# Designing a nanobody against the archaeal RNA polymerase subunit Rpo4

Our target is the DNA-directed RNA polymerase subunit Rpo4 from *Thermofilum* sp., possibly one domain of it.

Target sequence: MAHASVSAGCPAVTYISRGLNTLPGSGGSPMKVLNERLVPLPVVARILEEESRKRELSSIEAITLEYAKKFSKFAADDAEELLNELESAGLPTEVAVQIVNVAPETEAELRTILAPLSRTFTADDIKRILSLVIKYKRKEVE

Starting nanobody, numbered straight along the chain: DVQLQESGGGLVQAGGSLRLSCAASGSDSFISQMGWWRQAPGKEREFVARIGAFGNADLADSVKGRFTISIDSAENTLALQMNRLKPEDTAVYYCFAVSGRVYWGQGTQVTVSS

A model of the two together, with the target as the first chain:
């Protein structure tokens, strides 16, 4: 009887797990495995806006959509691209999502986000990761 | 998972003050943002204030100059100081935190009598 208790305010995981990939086929077919993972807030906003056109959002969904629209740092497509680049650079999804949500502007801020990994990052690693964030932030301004 | 516990709500006369607290527990993960939303009876939810891990604070125009948001990092506790309260500030105040996911508290009632 161990099944996931849905925490209030868990929109990223909730919307990924509403896809077909995780549920009855999780033990059955690898090619039917859902892409169950966290997504950054700009992507959550896009998903919830699309859902709001089909049905009434719950209280939690509505608040989450309003928050994500107000405080997202990127368009949804750019957030997805940045997330993919961060994951390709070897960062775990949870940390990569944090980076996209925060959009750190300095090496010190980035190091603070990376600290839970208990991993040594060279100065070049930090500069490369930060350059990815800055690249996508400049696209939003222009 | 992050667990949030609000406290400090209550009944106060217009012009008075209250201080809300929100304690975060249950996770070693980085918390990037914390803040408050509120909902008055029969009204849509309204953003009140947030503070980021790096010190950036944003407050709704309706509360600027009256409300102050702060974090006690030693106790991992968010505070909202509410001064010069008005009847229109009457609402349930919800704490939230962002740590990849958005987590919400259960809410605390603030009632401002005229």
């Amino acid at each position: 009887m161990a099944h996931a208790s849905v925490s209030a305010g868990c929109p990223a995981v909730t919307y990924i797990s509403r896809g077909l990939n995780t549920l009855p086929g999780s033990g059955g077919s690898p090619m039917k495995v859902l892409n169950e993972r966290l997504v950054p807030l700009p992507v959550v906003a896009r998903i919830l806006e699309e859902e709001s056109r089909k049905r009434e959002l719950s209280s939690i969904e509505a608040i989450t959509l309003e928050y994500a629209k107000k405080f997202s740092k990127f368009a949804a497509d750019d957030a997805e691209e940045l997330l993919n680049e961060l994951e390709s650079a070897g960062l775990p999804t949870e940390v990569a999502v944090q980076i996209v949500n925060v959009a750190p502007e300095t090496e010190a801020e980035l190091r603070t986000i990376l600290a839970p990994l208990s991993r040594t990052f060279t100065a070049d690693d930090i500069k490369r990761i930060l350059s990815l964030v800055i690249k996508y932030k400049r696209k939003e301004v222009e | 998972d992050v667990q949030l516990q609000e406290s400090g709500g209550g009944l106060v006369q217009a012009g008075g003050s209250l201080r809300l607290s929100c304690a975060a527990s249950g996770s070693d993960s980085f918390i990037s943002q914390m803040g408050w939303w509120r909902q008055a009876p029969g009204k849509e939810r309204e953003f009140v204030a947030r503070i980021g891990a790096f010190g950036n604070a944003d407050l709704a125009d309706s509360v600027k100059g009256r409300f102050t948001i702060s974090i006690d990092s030693a106790e991992n506790t968010l505070a909202l100081q509410m001064n010069r309260l008005k009847p229109e500030d009457t609402a349930v105040y919800y704490c939230f935190a962002v740590s990849g996911r958005v987590y919400w508290g259960q809410g605390t009632q603030v009632t401002v009598s005229s």

Everything said here about structure and binding comes from computation, and none of it has been measured.

## The CDR1 and CDR3 loops

We begin with a variant that carries S29G + F30L + S99N. In the starting design, our first reference, Ser29 in CDR1 hydrogen-bonds to the target's Glu94. Its neighbor Phe30 makes a backbone hydrogen bond to Gln98 and rests against Thr112 and Ile113, while Ser99 in CDR3 only grazes Gln98. The variant is predicted to bind more weakly, so the reference stays. Leu30 keeps all of the contacts of Phe30, and Asn99 still just grazes Gln98. Gly29, however, has no side chain to hydrogen-bond with Glu94, which may contribute to the loss, though three mutations arrive together. Elsewhere Ser32 gains a hydrogen bond to Gln98, while Gly100 loses its backbone one.

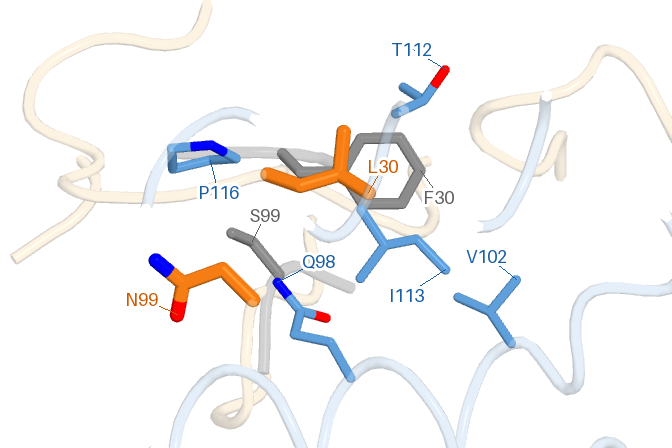
S29G + F30L + S99N: close-up of positions 30 and 99 near target residues Gln98, Val102, Thr112, Ile113 and Pro116, with the old side chains gray, the new ones orange and the target blue. Here and below, any dashes link polar atoms that lie close in one sampled model; the text follows the consensus of the predictions, so the two can differ.

Next comes V102E, late in CDR3. Val102 pairs backbone to backbone with the target's Cys10. The mutant scores below the reference and is set aside. Glu102 has no lasting contact with the target, and the whole nanobody settles in a different pose. A plausible reason is that a charged side chain is harder to bury than valine's.

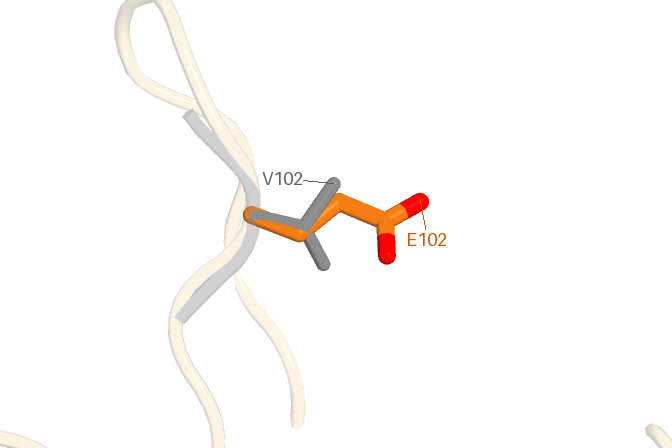
V102E, with the old binder laid onto the new pose; no target residue is close enough to be drawn.

Now S99D, again on the starting design. Ser99 touches Gln98 only lightly. Predicted affinity is essentially unchanged, and the reference stays as it is. Asp99 lies close to Glu94, negative beside negative, and Arg101 gives up its packing on Val13. Both changes look unfavorable, so the contacts alone don't explain why the prediction holds level.

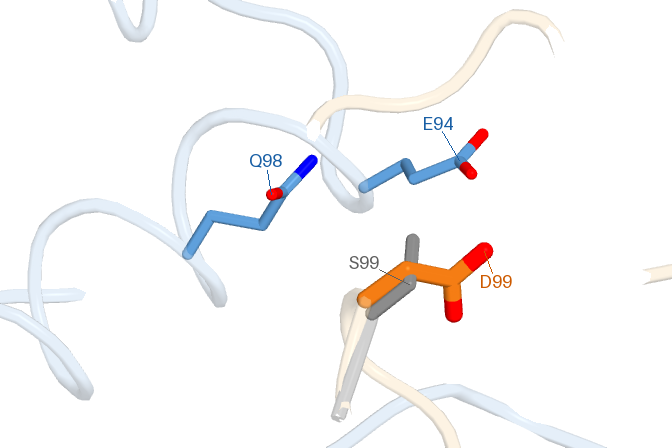
S99D, with the old binder laid onto the new pose, near target residues Glu94 and Gln98.

The next variant combines F30I + G100Y + V102D. Phe30 has the contacts we have met, Gly100 in CDR3 makes a backbone hydrogen bond to Gln98, and Val102 pairs with Cys10. This is a far poorer predicted binder, and it isn't kept. The model cannot place it on the target with any confidence, so there are no new contacts to interpret. The charge at position 102 is a reasonable suspect after V102E, but nothing here separates it from the other two mutations.

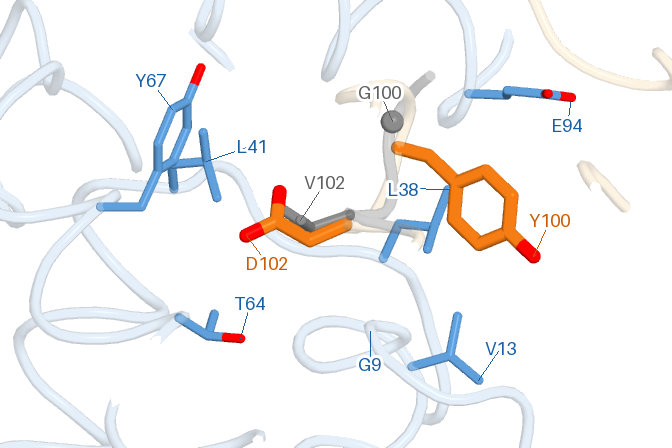
F30I + G100Y + V102D: positions 100 and 102, with the variant laid onto the earlier design's pose, near target residues Gly9, Val13, Leu38, Leu41, Thr64, Tyr67 and Glu94.

Positions 30, 99 and 100 change together in F30I + S99N + G100F. The old residues are the same Phe30, Ser99 and Gly100 of the starting design. Predicted affinity increases, and all three mutations go forward into a new reference. Ile30 keeps the backbone hydrogen bond to Gln98 and now leans on Pro116. Asn99 and Phe100 each make a backbone hydrogen bond to Asn101, and the ring of Phe100 lies against Leu38, Glu94, Val97 and Gln98. The pose shifts, Ser32 gains contacts with Gln98 and Val102, and Phe54 loses some of its own. The new aromatic surface at 100, where glycine had none, probably helps, but the gain belongs to the set.

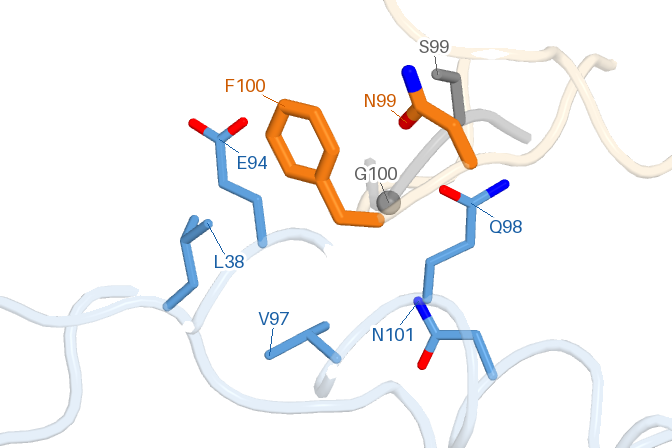
F30I + S99N + G100F: positions 99 and 100 near target residues Leu38, Glu94, Val97, Gln98 and Asn101.

## Around Leu41, Val102 and Phe71 of the target

On this reference we try V102L. Val102 now pairs through its backbone with the target's Val13 and packs on Leu41. The variant is expected to be a stronger binder, and Leu102 is carried forward. It reaches Leu41, Thr64 and Tyr67, although the backbone pairing is gone and Phe54 lets go of Thr112. This is a single mutation, so the gain is its own, and leucine's larger hydrophobic side chain is the likely reason.

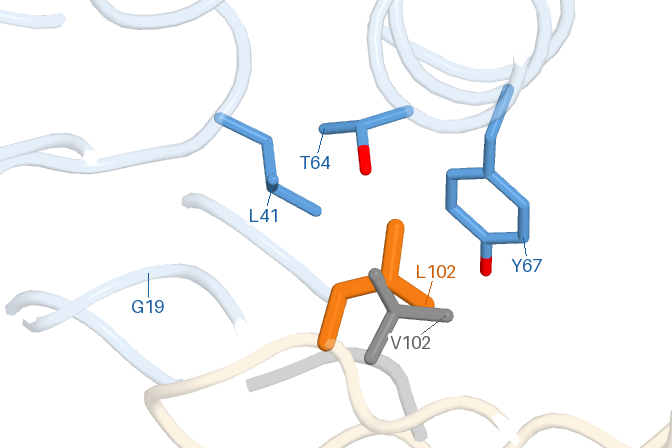
V102L near target residues Gly19, Leu41, Thr64 and Tyr67.

Then S32T + N56W + Y103F. Ser32 in CDR1 hydrogen-bonds to Gln98 and packs on Val102. Asn56 in CDR2 and Tyr103 in CDR3 have no steady contact. The variant scores below the reference, which remains in place. Thr32 merely brushes Gln98, Val102 and Ile113, Trp56 skims Glu109, and Phe103 finds Ala12. The lost hydrogen bond at position 32 fits the decline, but the three mutations cannot be told apart.

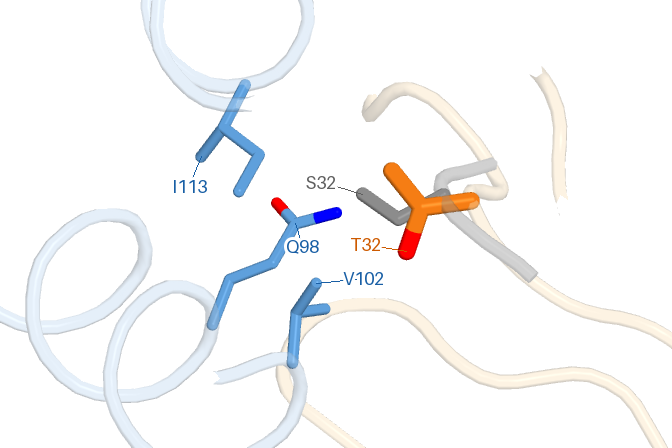
S32T + N56W + Y103F: position 32 near target residues Gln98, Val102 and Ile113.

D58E is a gentler change in CDR2, where Asp58 has no steady partner on the target. The prediction hardly moves, and Asp58 stays. Glu58 just reaches Phe71. The charge is the same and the contact is slight, which probably explains the flat result.

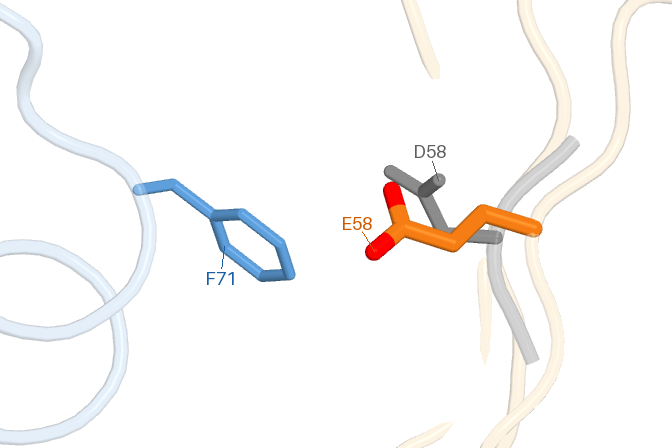
D58E near target residue Phe71.

Q33Y brings us back to CDR1. In this reference Gln33 only skims the target's Tyr67 and Val102. The mutant is a better predicted binder, and Tyr33 joins the reference. It packs firmly on Val102 as the pose shifts, while Arg50 gains a hydrogen bond to Tyr67 and Phe54 recovers Thr112. An aromatic ring offers more hydrophobic surface to Val102 than glutamine does, which is a likely part of the gain.

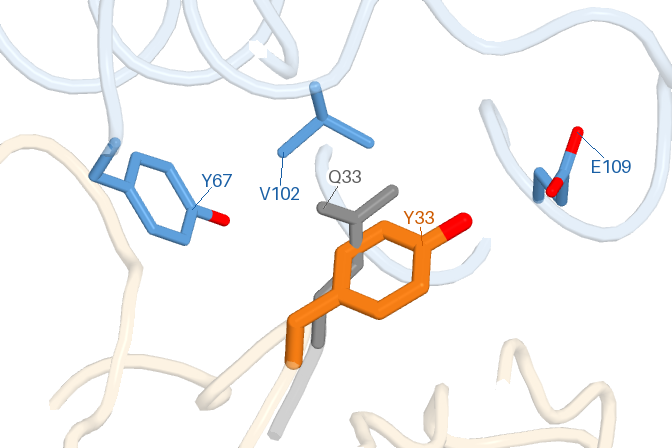
Q33Y near target residues Tyr67, Val102 and Glu109.

## The contacts with Gln98 and Asn101

With Tyr33 in place, we test S32L + D58E + N99A. Ser32 holds Gln98 and Val102, Asp58 grazes Phe71, and Asn99 makes its backbone hydrogen bond to Asn101. Predicted affinity decreases sharply, and none of the three is kept. Leu32 packs on Gln98, Val102 and Ile113 but cannot make serine's side-chain hydrogen bonds. Ala99 only grazes Gln98 and Asn101, and Phe100 loses both Val97 and its backbone bond to Asn101. The lost hydrogen bonds are a likely cause. D58E was neutral alone on the previous reference, so suspicion falls mainly on positions 32 and 99.

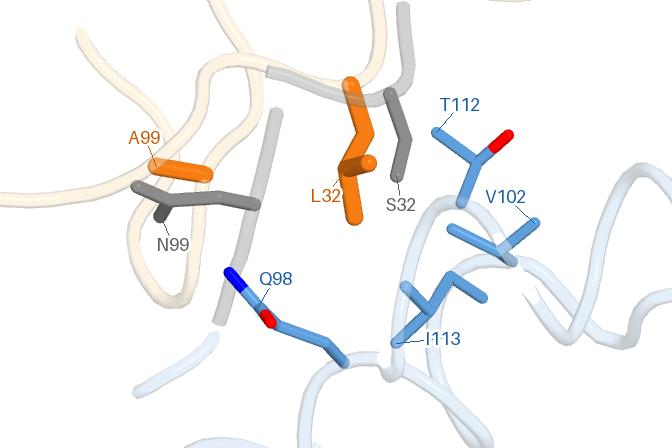
S32L + D58E + N99A: positions 32 and 99 near target residues Gln98, Val102, Thr112 and Ile113.

A related variant is S32N + N99A + F100G. The first two residues have the contacts just described, and Phe100 packs on Leu38, Glu94, Val97 and Gln98. This one, too, is predicted to bind far more weakly, and the reference stands. Asn32 keeps both contacts of the serine. Ala99 loses the backbone bond, Gly100 keeps its own but has no ring to pack, and Ile30 loses its backbone bond to Gln98. The missing aromatic surface probably matters, though N99A shares the blame.

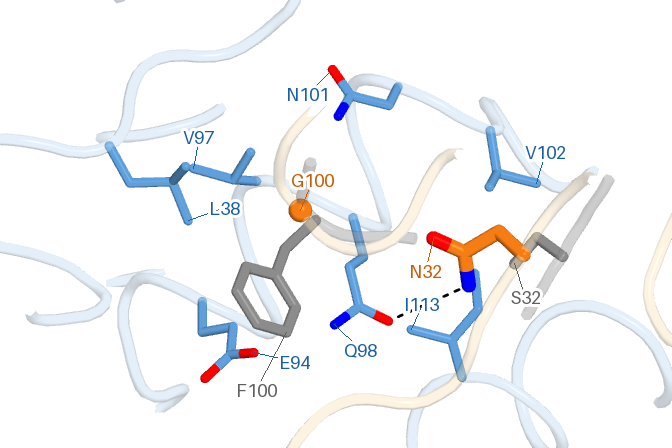
S32N + N99A + F100G: positions 32 and 100 near target residues Leu38, Glu94, Val97, Gln98, Asn101, Val102 and Ile113.

## CDR2 and the surface beneath it

R50H is a single mutation in CDR2. Arg50 hydrogen-bonds to Tyr67 and packs on Phe71. The mutant scores far below the reference, and Arg50 remains. Yet His50 keeps the hydrogen bond and packs on both Tyr67 and Phe71. The pose shifts, with Ile30 losing Pro116 and Ser32 losing Val102, while Tyr33 and Asp58 gain contacts. This mixed picture doesn't explain so large a drop.

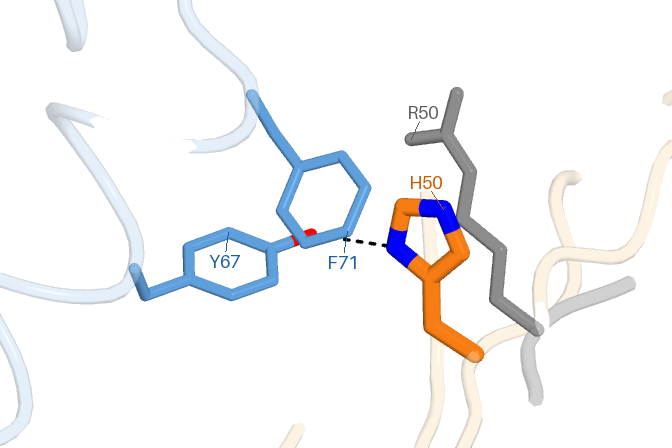
R50H near target residues Tyr67 and Phe71.

Next, F54P + N99S + F100Y. Phe54 in CDR2 packs on Ala108, Glu109 and Thr112, while Asn99 and Phe100 hold their places beside Asn101. The result is level with the reference, which we leave unchanged. Pro54 keeps only a light touch on Glu109. Ser99 retains the backbone hydrogen bond, and Tyr100 retains every contact of the phenylalanine. The contact at 99 comes from the backbone, so it may not need the asparagine side chain. The loss at 54 seems either cheap or offset.

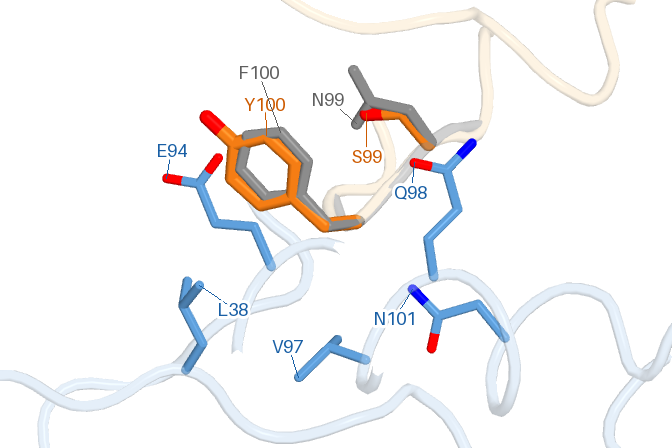
F54P + N99S + F100Y: positions 99 and 100 near target residues Leu38, Glu94, Val97, Gln98 and Asn101.

F100Y is also tried alone, against the same Phe100 contacts. It comes out on a par with the reference, and phenylalanine stays. Tyr100 reproduces both the packing and the backbone bond to Asn101, as we might expect from another aromatic ring of similar size.

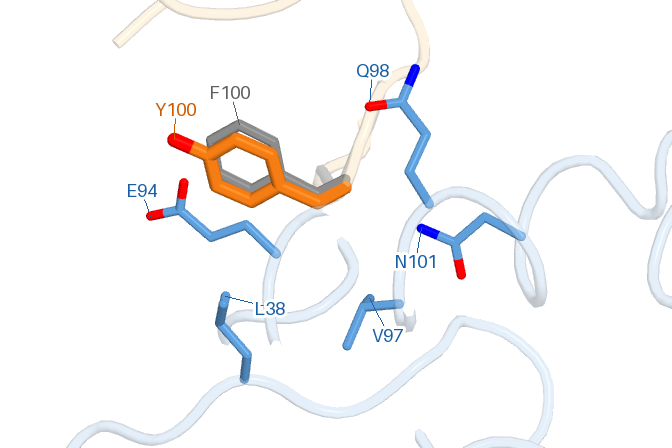
F100Y near target residues Leu38, Glu94, Val97, Gln98 and Asn101.

S32I + F54I + R101K spans three loops. Ser32 and Phe54 have their familiar partners, and Arg101 in CDR3 packs on Leu38. The variant is expected to be a much weaker binder, and it is dropped. Ile32 gains packing on Thr112 and Ile113 but loses the hydrogen bond to Gln98. Ile54 keeps only Glu109, Lys101 moves to Ile16, and Arg50 loses its bond to Tyr67. The lost hydrogen bonds may weigh most, but no single mutation can be blamed.

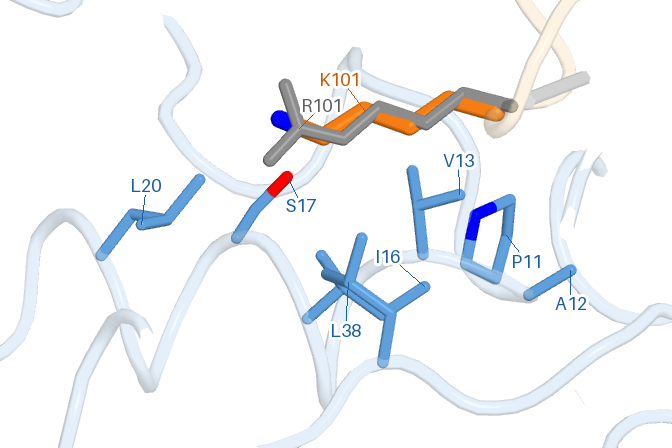
S32I + F54I + R101K: position 101 near target residues Pro11, Ala12, Val13, Ile16, Ser17, Leu20 and Leu38.

## The end of CDR3

We return to position 102 with L102W. Leu102 packs on Leu41, Thr64 and Tyr67. Predicted affinity falls steeply, and leucine is retained. Trp102 packs on Cys10 and Tyr67 and hydrogen-bonds to Thr64, but it loses Leu41. Ile30, Ser32 and Val98 each lose a contact as well. Tryptophan may simply be too bulky for this spot.

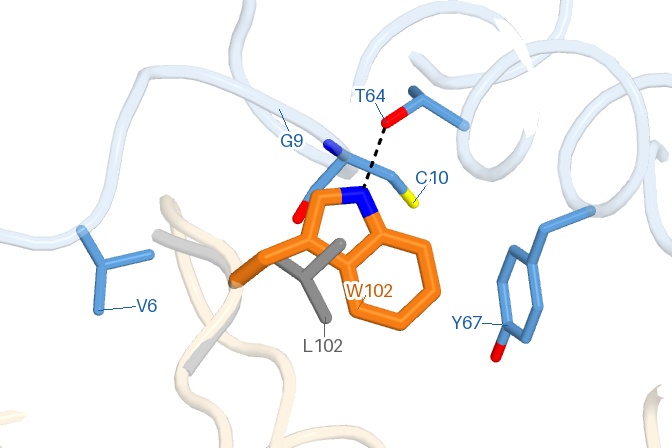
L102W, with the old binder laid onto the new pose, near target residues Val6, Gly9, Cys10, Thr64 and Tyr67.

S32N + D58S + L102A goes the other way in size at 102. Ser32 and Leu102 have the contacts we know, and Asp58 just grazes Phe71. Again the variant is a far poorer predicted binder, and the reference holds. Asn32 keeps its contacts and Ser58 has none. Ala102 pairs through its backbone with Ala8 but loses leucine's packing. Arg101 gains a salt bridge to Glu36, while Arg45 loses one to Glu66. Alanine's small side chain is a likely weakness, though not an isolated one.

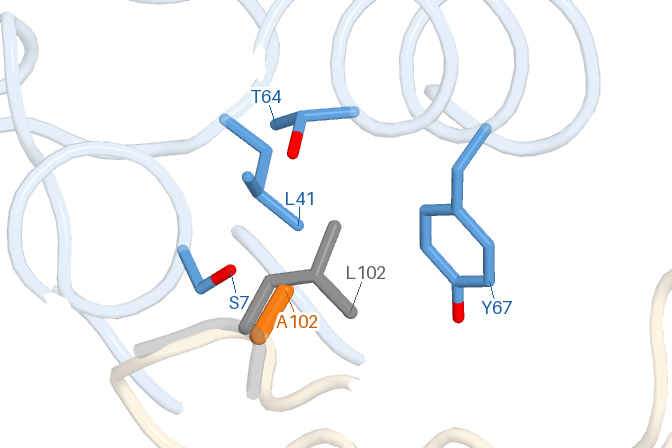
S32N + D58S + L102A: position 102 near target residues Ser7, Leu41, Thr64 and Tyr67.

Finally, R50K + F100L + Y103P. Arg50 holds Tyr67 and Phe71, Phe100 has its packing and backbone bond, and Tyr103 lacks a steady contact. The variant is predicted to bind far more weakly and is not adopted. The model gives no trustworthy placement, so the contacts cannot say which mutation does the damage.

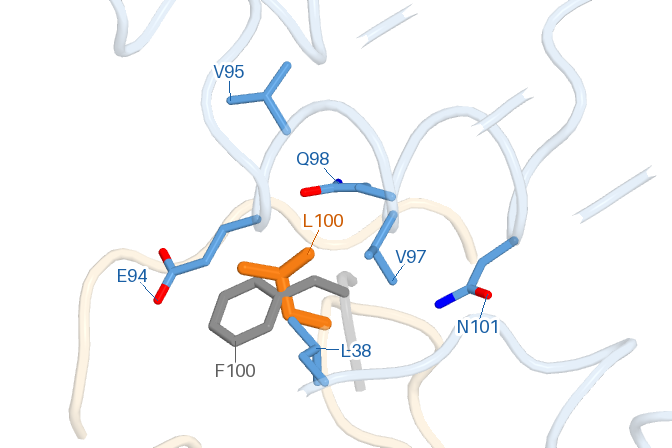
R50K + F100L + Y103P: position 100, with the variant laid onto the earlier design's pose, near target residues Leu38, Glu94, Val95, Val97, Gln98 and Asn101.

The best design is therefore the reference that has stood since Q33Y. It differs from the start by F30I + Q33Y + S99N + G100F + V102L, and it is predicted to bind far more tightly than the start.

Final nanobody: DVQLQESGGGLVQAGGSLRLSCAASGSDSIISYMGWWRQAPGKEREFVARIGAFGNADLADSVKGRFTISIDSAENTLALQMNRLKPEDTAVYYCFAVNFRLYWGQGTQVTVSS

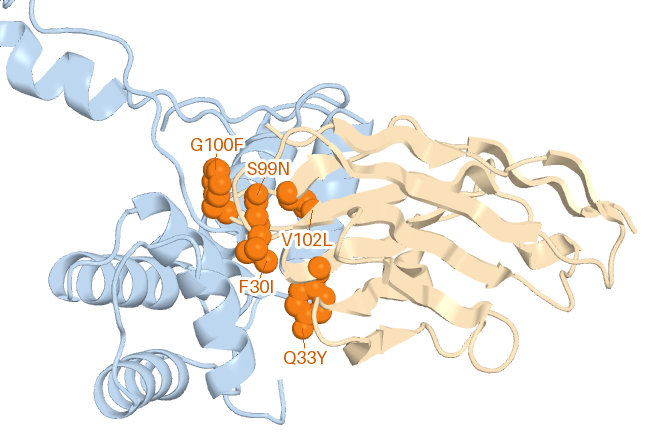
The whole final complex, with the target in pale blue, the binder in pale orange and the side chains that differ from the start as orange spheres.

## What Rpo4 wants from a binder

The predictions favor a mostly hydrophobic contact surface, held in place by a few hydrogen bonds. Position 102 is the clearest case. It wants a mid-sized hydrophobic side chain: leucine improves on valine, while glutamate and tryptophan each do worse alone. Aspartate and alanine appear only in weaker combinations.

Position 100 favors an aromatic ring against Leu38, Val97 and Gln98, and phenylalanine and tyrosine serve about equally well. Glycine and leucine there fall within much weaker groups. Tyrosine at 33 is favored over glutamine for packing on Val102. Position 50 favors arginine. Histidine alone is much worse for reasons the contacts don't show, and lysine is tested only in a failing group.

Other lessons are softer. Serine at 32 is the safest choice for reaching Gln98, since every variant that replaces it is weaker, but always alongside other mutations. At 99 the backbone bond to Asn101 seems to matter more than the side chain: serine can keep it, while both combinations with alanine lose it and score far lower. Isoleucine at 30 belongs to a successful set but is never tested alone. Position 58 tolerates aspartate or glutamate.

What to avoid, then, is charge or excess bulk at 102, the loss of the aromatic ring at 100, and casual changes to Arg50.